Nanobody design against fungal ribosomal protein L12

The site on fungal 60S ribosomal protein L12 posed a problem of mixed chemistry. Its strands, helices and loops set arginines and lysines among small hydroxyl groups and hydrophobic side chains, so a binder had to cover nonpolar surface while compensating the polar groups it took out of water.

The target sequence was: MPPKMDPNEIKVIHLRATGGEVGASSALAPKIGPLGLSPKKVGEDIAKATGDWKGLRVTVKLTIQNRQAAVSVVPSASSLVIKALKEPPRDRKKEKNIKHTKSVPLDEIINIARTMRFKSMAKDLKGTVKEILGTAFSTGCQVDGRSPKDVSDDIESGEIEIPEE

The starting nanobody (VHH) sequence was: EVKLVESGGGLVQPGGSLRLSCAASGSLSSLLIVGWYRQTPGKQRDLVADIEGKAFISYGDSVKGRFTISRDNTKNTVYLQMNSLKPEDTAVYYCYGSDRDFEDYWGQGTQVTVSS

A model of the two together, with the target as the first chain:
């Protein structure tokens, strides 16, 4: 028999989920049922929390305390870039073929970098921004209507200045 | 399609070290996120470590400070250096990757056993 659990103890579980889907709750039941959690309720909360990534595999974090689970999406550079593409600036969206190539404003790339700074190995925000630009390039997205590589080159040369914070 | 194959598992004493490798059959650079999950009997797989690109690394709380993930795209290999191993680290360790379309790929797993 496992030792009795402190009801104020925090448990964290990470799992891969398909965004927007109430799925796989049977895989959760053995782990969360004994903690007084409803696998159905947790599965619904996962689907709600992951709606911005419908149909995509993402990592979710369950933070369990006092017989309740808080569900959050673990931020990744790629997931945040994809989320940002859902609402591109209108004027950049209107170029020919833009439905197949979407653009993220540089200000939003910088905001993503701030969000991701805590996991970044880079020394400063500029370095983290360049890593987010690398991700944007890999996803096929533009930044301010330009290749992320060209934007990154301008940042390296100093033609574009990145705030220290 | 990328195929992932783990190696380096085995039996080790508490306090010991082990290095896991995961070889990718395709280009590892096609995977945006690569990493390791582990599964103990009767539990869901849980995150050990992952790395996105070369700069964004996550560790599970129980392994932070003891395990180090790295990726070498030129060798198509992901590594997990496991130091200060504990009996609680006993599990099947799975390599995983997520590509630019957010599709997941999993290896077959390698057993790590930490026991006297």
């Amino acid at each position: 028999m496992p030792p009795k659990m402190d009801p104020n103890e925090i448990k964290v579980i990470h799992l891969r989920a398909t965004g927007g889907e109430v799925g796989a709750s049977s895989a959760l039941a053995p782990k969360i049922g004994p903690l007084g959690l409803s696998p159905k309720k947790v599965g619904e909360d996962i689907a709600k929390a992951t709606g911005d990534w419908k149909g995509l595999r993402v990592t979710v974090k369950l933070t369990i305390q006092n017989r309740q689970a808080a569900v959050s999406v673990v931020p990744s550079a790629s997931s945040l870039v994809i989320k940002a593409l859902k609402e591109p600036p209108r004027d950049r969206k209107k170029e020919k073929n833009i439905k197949h190539t979407k653009s993220v404003p540089l200000d939003e790339i910088i905001n993503i970098a701030r969000t991701m700074r805590f996991k970044s190995m880079a020394k400063d925000l500029k370095g983290t921004v360049k890593e987010i630009l690398g991700t944007a390039f890999s996803t096929g997205c533009q930044v301010d209507g330009r290749s992320p590589k060209d934007v990154s080159d301008d940042i390296e040369s100093g033609e574009i200045e990145i705030p220290e914070e | 399609e990328v195929k992932l194959v783990e190696s380096g598992g085995g039996l080790v004493q508490p306090g010991g070290s082990l290095r896991l490798s995961c070889a990718a059959s395709g280009s590892l650079s096609s995977l945006l996120i690569v990493g390791w999950y582990r599964q103990t009997p009767g539990k869901q797989r849980d995150l050990v470590a992952d790395i996105e690109g070369k700069a964004f690394i996550s560790y599970g709380d129980s392994v932070k400070g003891r395990f180090t993930i790295s990726r070498d795209n030129t060798k198509n290999t992901v590594y997990l250096q496991m130091n200060s191993l504990k009996p609680e680290d006993t599990a099947v360790y799975y390599c995983y990757g997520s590509d630019r379309d957010f599709e997941d790929y999993w290896g077959q797993g390698t057993q790590v056993t930490v026991s006297s």

Nothing was measured in the laboratory; all structures and effects on binding were computed. Residues are numbered sequentially along each chain, not by an antibody scheme. Each step made one mutation in the running best, which at first was the starting nanobody.

The first step, Asp104Thr in CDR3, made the modelled interaction far weaker. The binder's Asp104 had formed salt bridges with Arg16 and Arg57 on the target's strands, and had also rested against Arg57. With threonine there, the nanobody could not be placed reliably on the target. A neutral side chain probably left these two positive charges without an adequate partner.

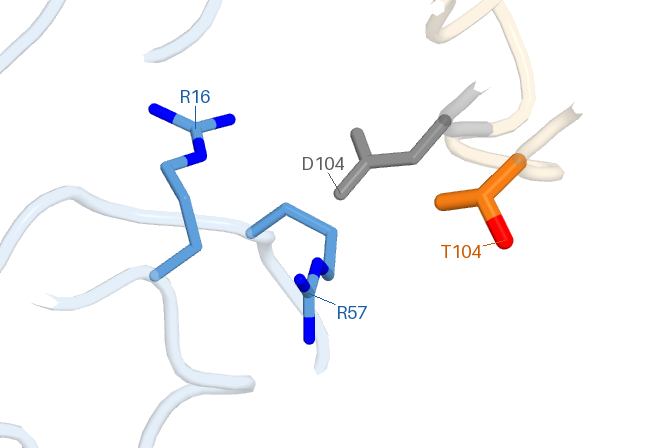
Asp104Thr is shown with the old side chain in gray, the new one in orange, and target residues Arg16 and Arg57 in blue. These views use one predicted model apiece and draw its polar contacts as dashes; some don't hold up in repeat predictions, and the text doesn't count them.

Lys54Glu, in CDR2, left predicted binding about the same. Neither lysine nor glutamate kept up a contact with the target, which may explain why even a charge reversal mattered so little. The mutation was not kept.

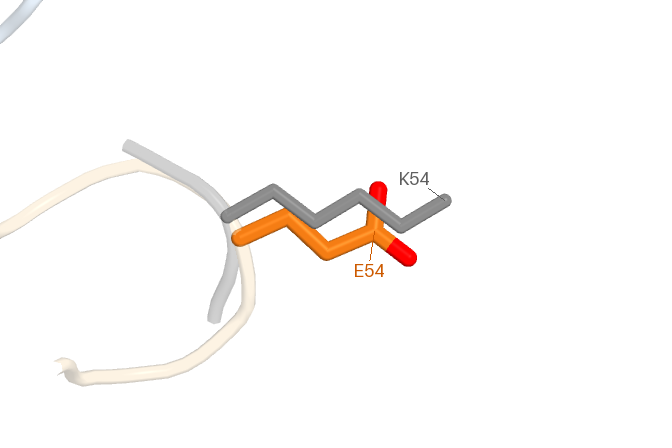
Lys54Glu is shown with no target residue near enough to draw.

Phe102Tyr, in CDR3, was predicted to destabilize the complex. The phenylalanine had lain against the target's Leu56, Ser78, Ser79 and Ile82, and its backbone had hydrogen-bonded to that of Arg57. Tyrosine retained only the packing with Leu56 and Ile82. Elsewhere the binder's Gln44 met target Ile13 and its Asp46 gained a hydrogen bond to target His14, but these did not compensate. The added hydroxyl may have shifted the ring and its loop, and phenylalanine stayed.

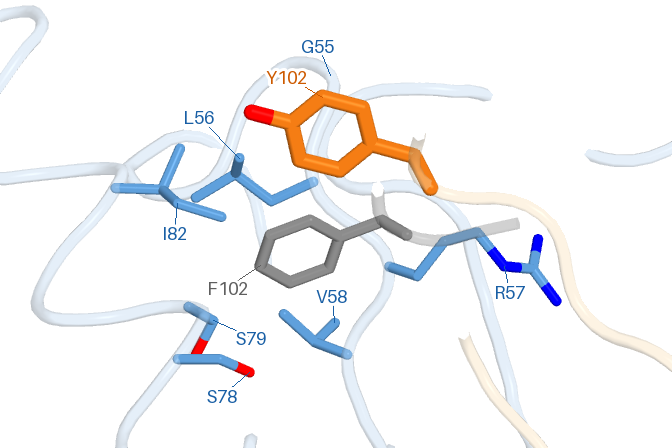
Phe102Tyr is shown with target residues including Leu56, Arg57, Ser78, Ser79 and Ile82.

The calculation strongly disfavored Ser58Lys in CDR2. Serine had made a hydrogen bond to the target's Lys119, whereas the lysine variant had no dependable binding arrangement. Repulsion between neighboring positive charges was a plausible cause.

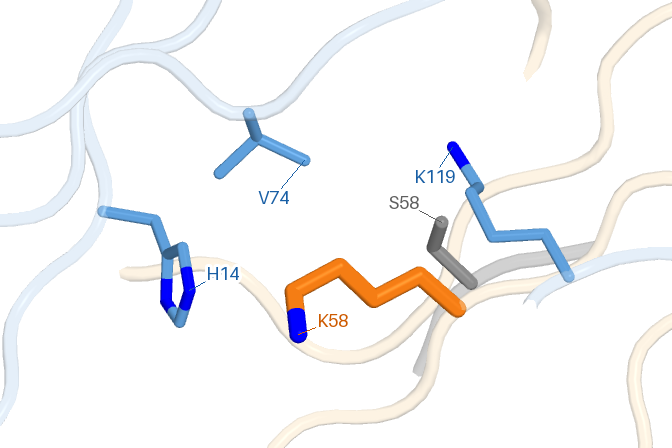
Ser58Lys is shown beside target His14, Val74 and Lys119.

With Ala55Leu, also in CDR2, the modelled interaction was essentially unchanged. Leucine preserved alanine's backbone hydrogen bond to target Met121 and its contact with Glu131, and added packing against Met121 and Ala122. The binder's Lys54 also gained a backbone hydrogen bond to Glu131. These additions did not explain the flat result, and alanine was retained.

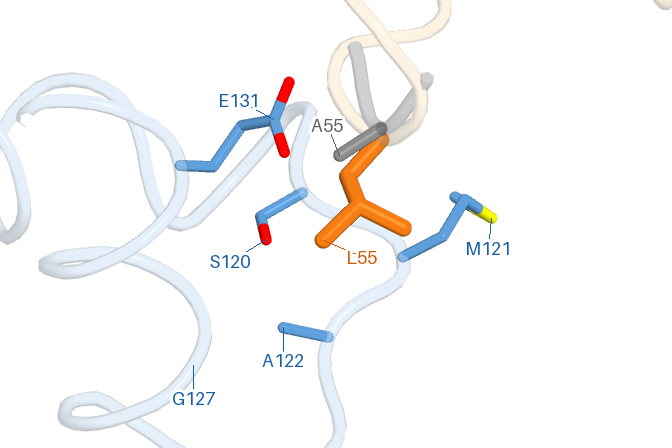
Ala55Leu is shown with target residues including Met121, Ala122 and Glu131.

Ser58Tyr made the modelled interaction stronger and became the running best. In place of serine's hydrogen bond to target Lys119, tyrosine formed one to His14 and packed against His14, Val74, Phe118 and Lys119. An aromatic ring can cover hydrophobic groups, including the carbon stem of a lysine, while its hydroxyl reaches a polar partner. Since lysine had fared so badly here, the benefit probably came from this uncharged combination more than from length alone.

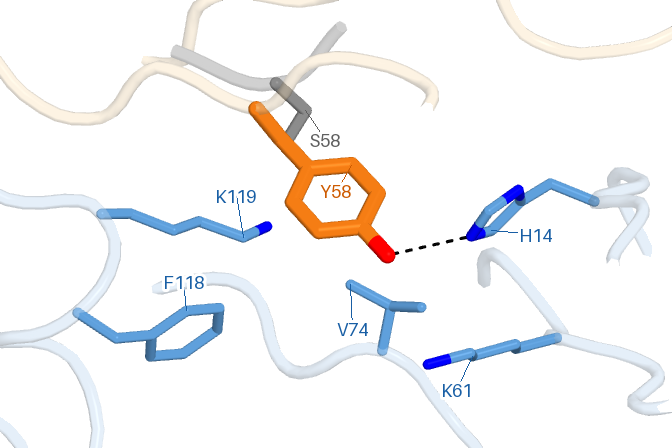
Ser58Tyr is shown among target His14, Lys61, Val74, Phe118 and Lys119.

Ile33Tyr, in CDR1, left the nanobody much less likely to bind, by the model. Isoleucine had only grazed the target's Ser76 and Ser78. Tyrosine reached Thr59 with a hydrogen bond, but the binder's Tyr37 lost its packing against target Arg16. The larger ring may have disturbed the arrangement around that arginine, at a cost the new bond could not repay.

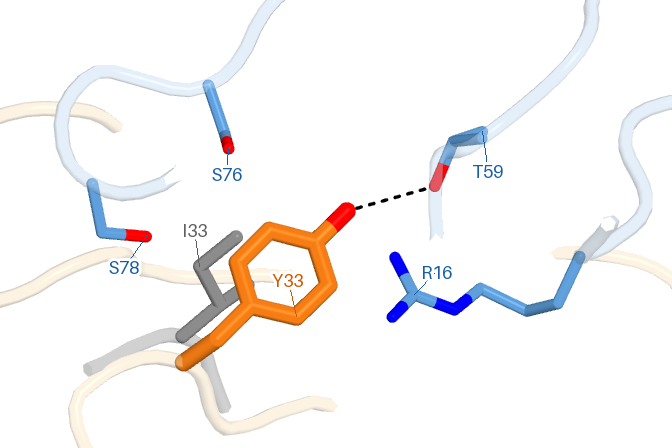
Ile33Tyr is shown with target Arg16, Thr59, Ser76 and Ser78.

Tyr96Asp, in CDR3, was predicted to destabilize the complex severely. Tyrosine had packed against target Arg16, while aspartate made only glancing contact. Although an acid near an arginine can look attractive, this short side chain apparently could not replace the broad surface of the ring.

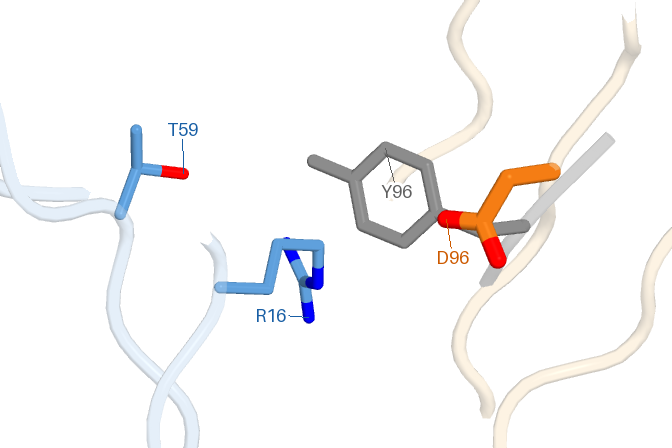
Tyr96Asp is shown next to target Arg16 and Thr59.

The modelled interaction also became far weaker with Asp104Ser. The mutation removed the carboxylate that paired with target Arg16 and Arg57, and no trustworthy complex emerged. Because serine is small and unbranched, the result suggested that lost charge, more than threonine's shape, had been the earlier problem.

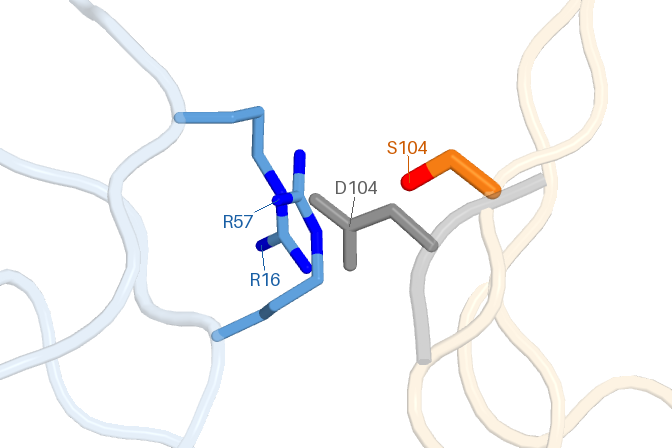
Asp104Ser is shown with target Arg16 and Arg57.

Asp50His, in CDR2, was heavily disfavored by the calculation. Aspartate had merely brushed target Thr59, yet the histidine variant could not be positioned with confidence. That faint contact did not explain so large an effect, although added bulk or the loss of negative charge near a basic surface might have contributed.

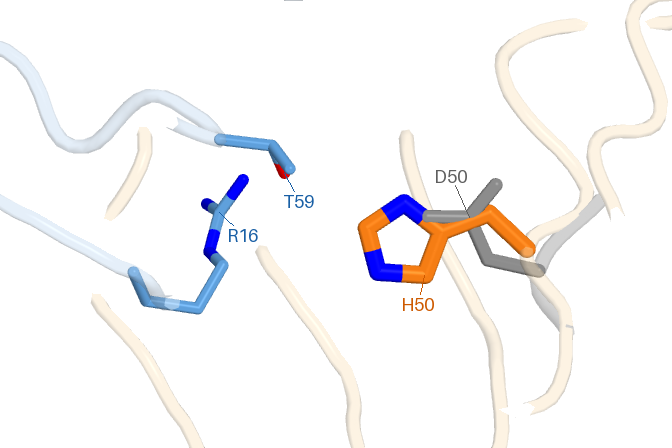
Asp50His is shown laid onto the earlier design's pose, with target Arg16 and Thr59.

Asp99Ser, in CDR3, made no appreciable difference to predicted binding. Neither residue engaged the target consistently, and the binder's Phe102 lost its contact with target Ser79 at little apparent cost. The running best still carried Ser58Tyr alone.

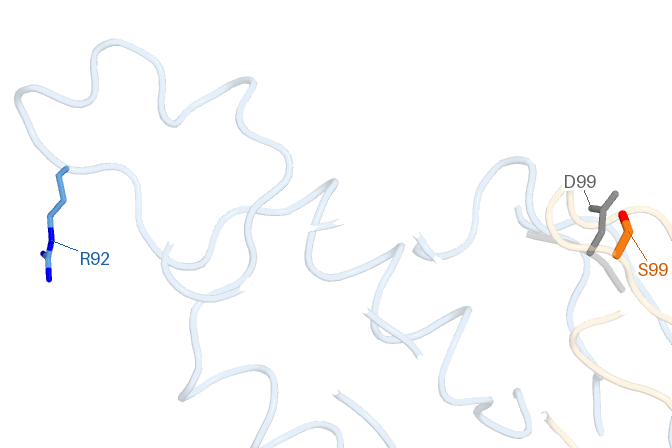
Asp99Ser is shown near target Arg92.

By the model, Asp104Pro made binding far less likely. The side chain that bridged target Arg16 and Arg57 was again gone, and the nanobody's placement became uncertain. Proline also constrains the backbone, but the missing negative charge was the feature it shared with threonine and serine.

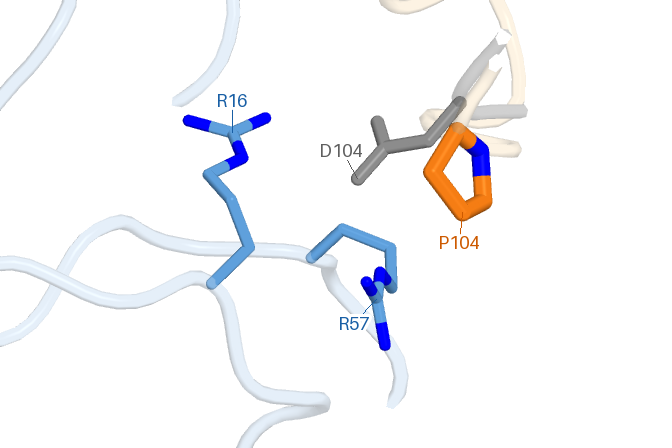
Asp104Pro is shown beside target Arg16 and Arg57.

Asp99Trp was predicted to stabilize the complex and was carried forward with Ser58Tyr. Like aspartate, tryptophan had no persistent contact with the target, and the changes appeared further along CDR3. The binder's Asp101 gained a backbone-to-backbone hydrogen bond with target Arg57 and a hydrogen bond to Ser78, while its Phe102 gave up packing against target Ser79 and Ile82. The bulky ring probably acted indirectly, by altering how the loop sat. Removing the charge seemed insufficient, since serine had done that without benefit.

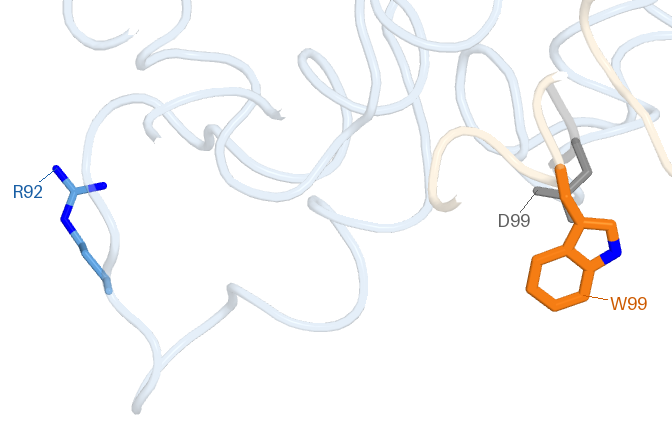
Asp99Trp is shown with target Arg92.

The calculation was largely indifferent to Ile57Val in CDR2. Valine kept both the backbone hydrogen bond to target Lys119 and the packing against Met121, so isoleucine's extra carbon seemed dispensable. The running best did not change.

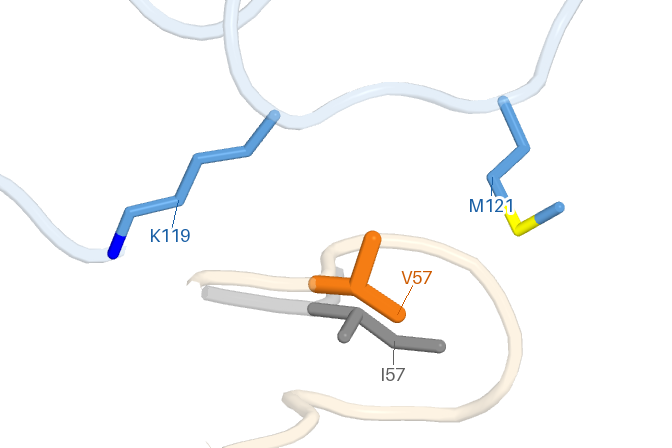
Ile57Val is shown alongside target Lys119 and Met121.

Phe102Met left the modelled interaction about as strong as before and was not adopted. In the running best, phenylalanine now packed only against target Leu56, and methionine met Arg92 instead. One modest contact may simply have replaced another.

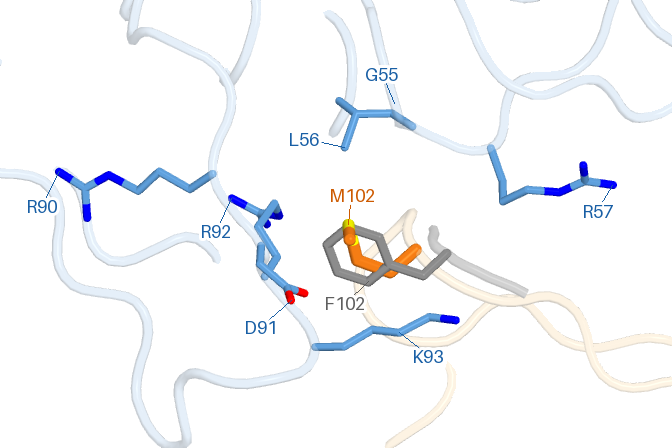
Phe102Met is shown with target residues including Leu56, Arg57 and Arg92.

After Ile57Pro, the nanobody was about equally likely to bind, by the model. Proline, which has no amide hydrogen to donate, lost the backbone hydrogen bond to target Lys119 but still lay against Met121. Either that bond contributed little or proline's rigidity offset its loss. Isoleucine remained.

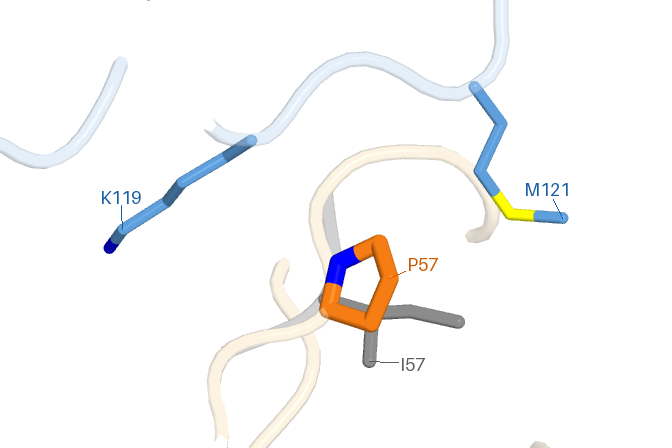
Ile57Pro is shown with target Lys119 and Met121.

The best design overall combined Ser58Tyr and Asp99Trp. The calculation favored it over the starting nanobody, and its interface was predicted with confidence.

Its sequence was: EVKLVESGGGLVQPGGSLRLSCAASGSLSSLLIVGWYRQTPGKQRDLVADIEGKAFIYYGDSVKGRFTISRDNTKNTVYLQMNSLKPEDTAVYYCYGSWRDFEDYWGQGTQVTVSS

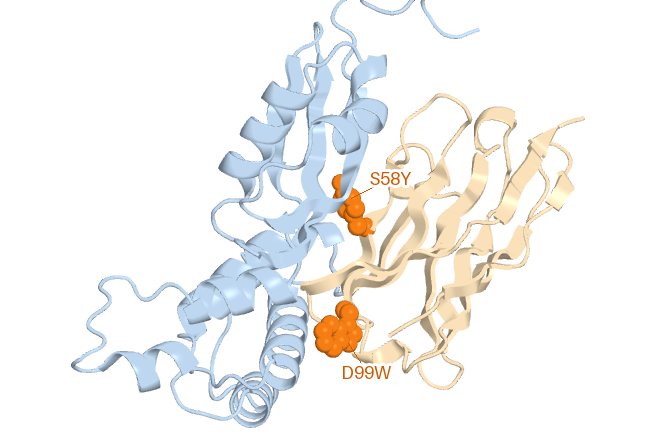
The whole final complex is shown with the target in pale blue, the binder in pale orange, and the Ser58Tyr and Asp99Trp side chains as orange spheres.

Taken together, the predictions favored a binder that met the target's Arg16 and Arg57 with both charge and aromatic surface. On the binder, that meant an acidic side chain at position 104 and a ring at 96, with Tyr37, Ser98 and Trp106 also surrounding Arg16. In CDR2 they favored tyrosine at 58, spanning target His14, Val74, Phe118 and Lys119. The binder's Phe56 sat among target residues including Ala77, Met116 and Ile132, and its Glu52 hydrogen-bonded to target Ala77 and Ser78, though neither position was tested by mutation. Tryptophan was favored at 99, apparently for its effect on the CDR3 loop.

Binder positions 54, 55 and 57 tolerated the substitutions tried without predicted gain, as did 102 with methionine once Trp99 was present. The changes to avoid, by the model, were removing the acid at 104, trading the ring at 96 for aspartate, placing lysine at 58 or histidine at 50, introducing tyrosine at 33 and, less severely, introducing tyrosine at 102.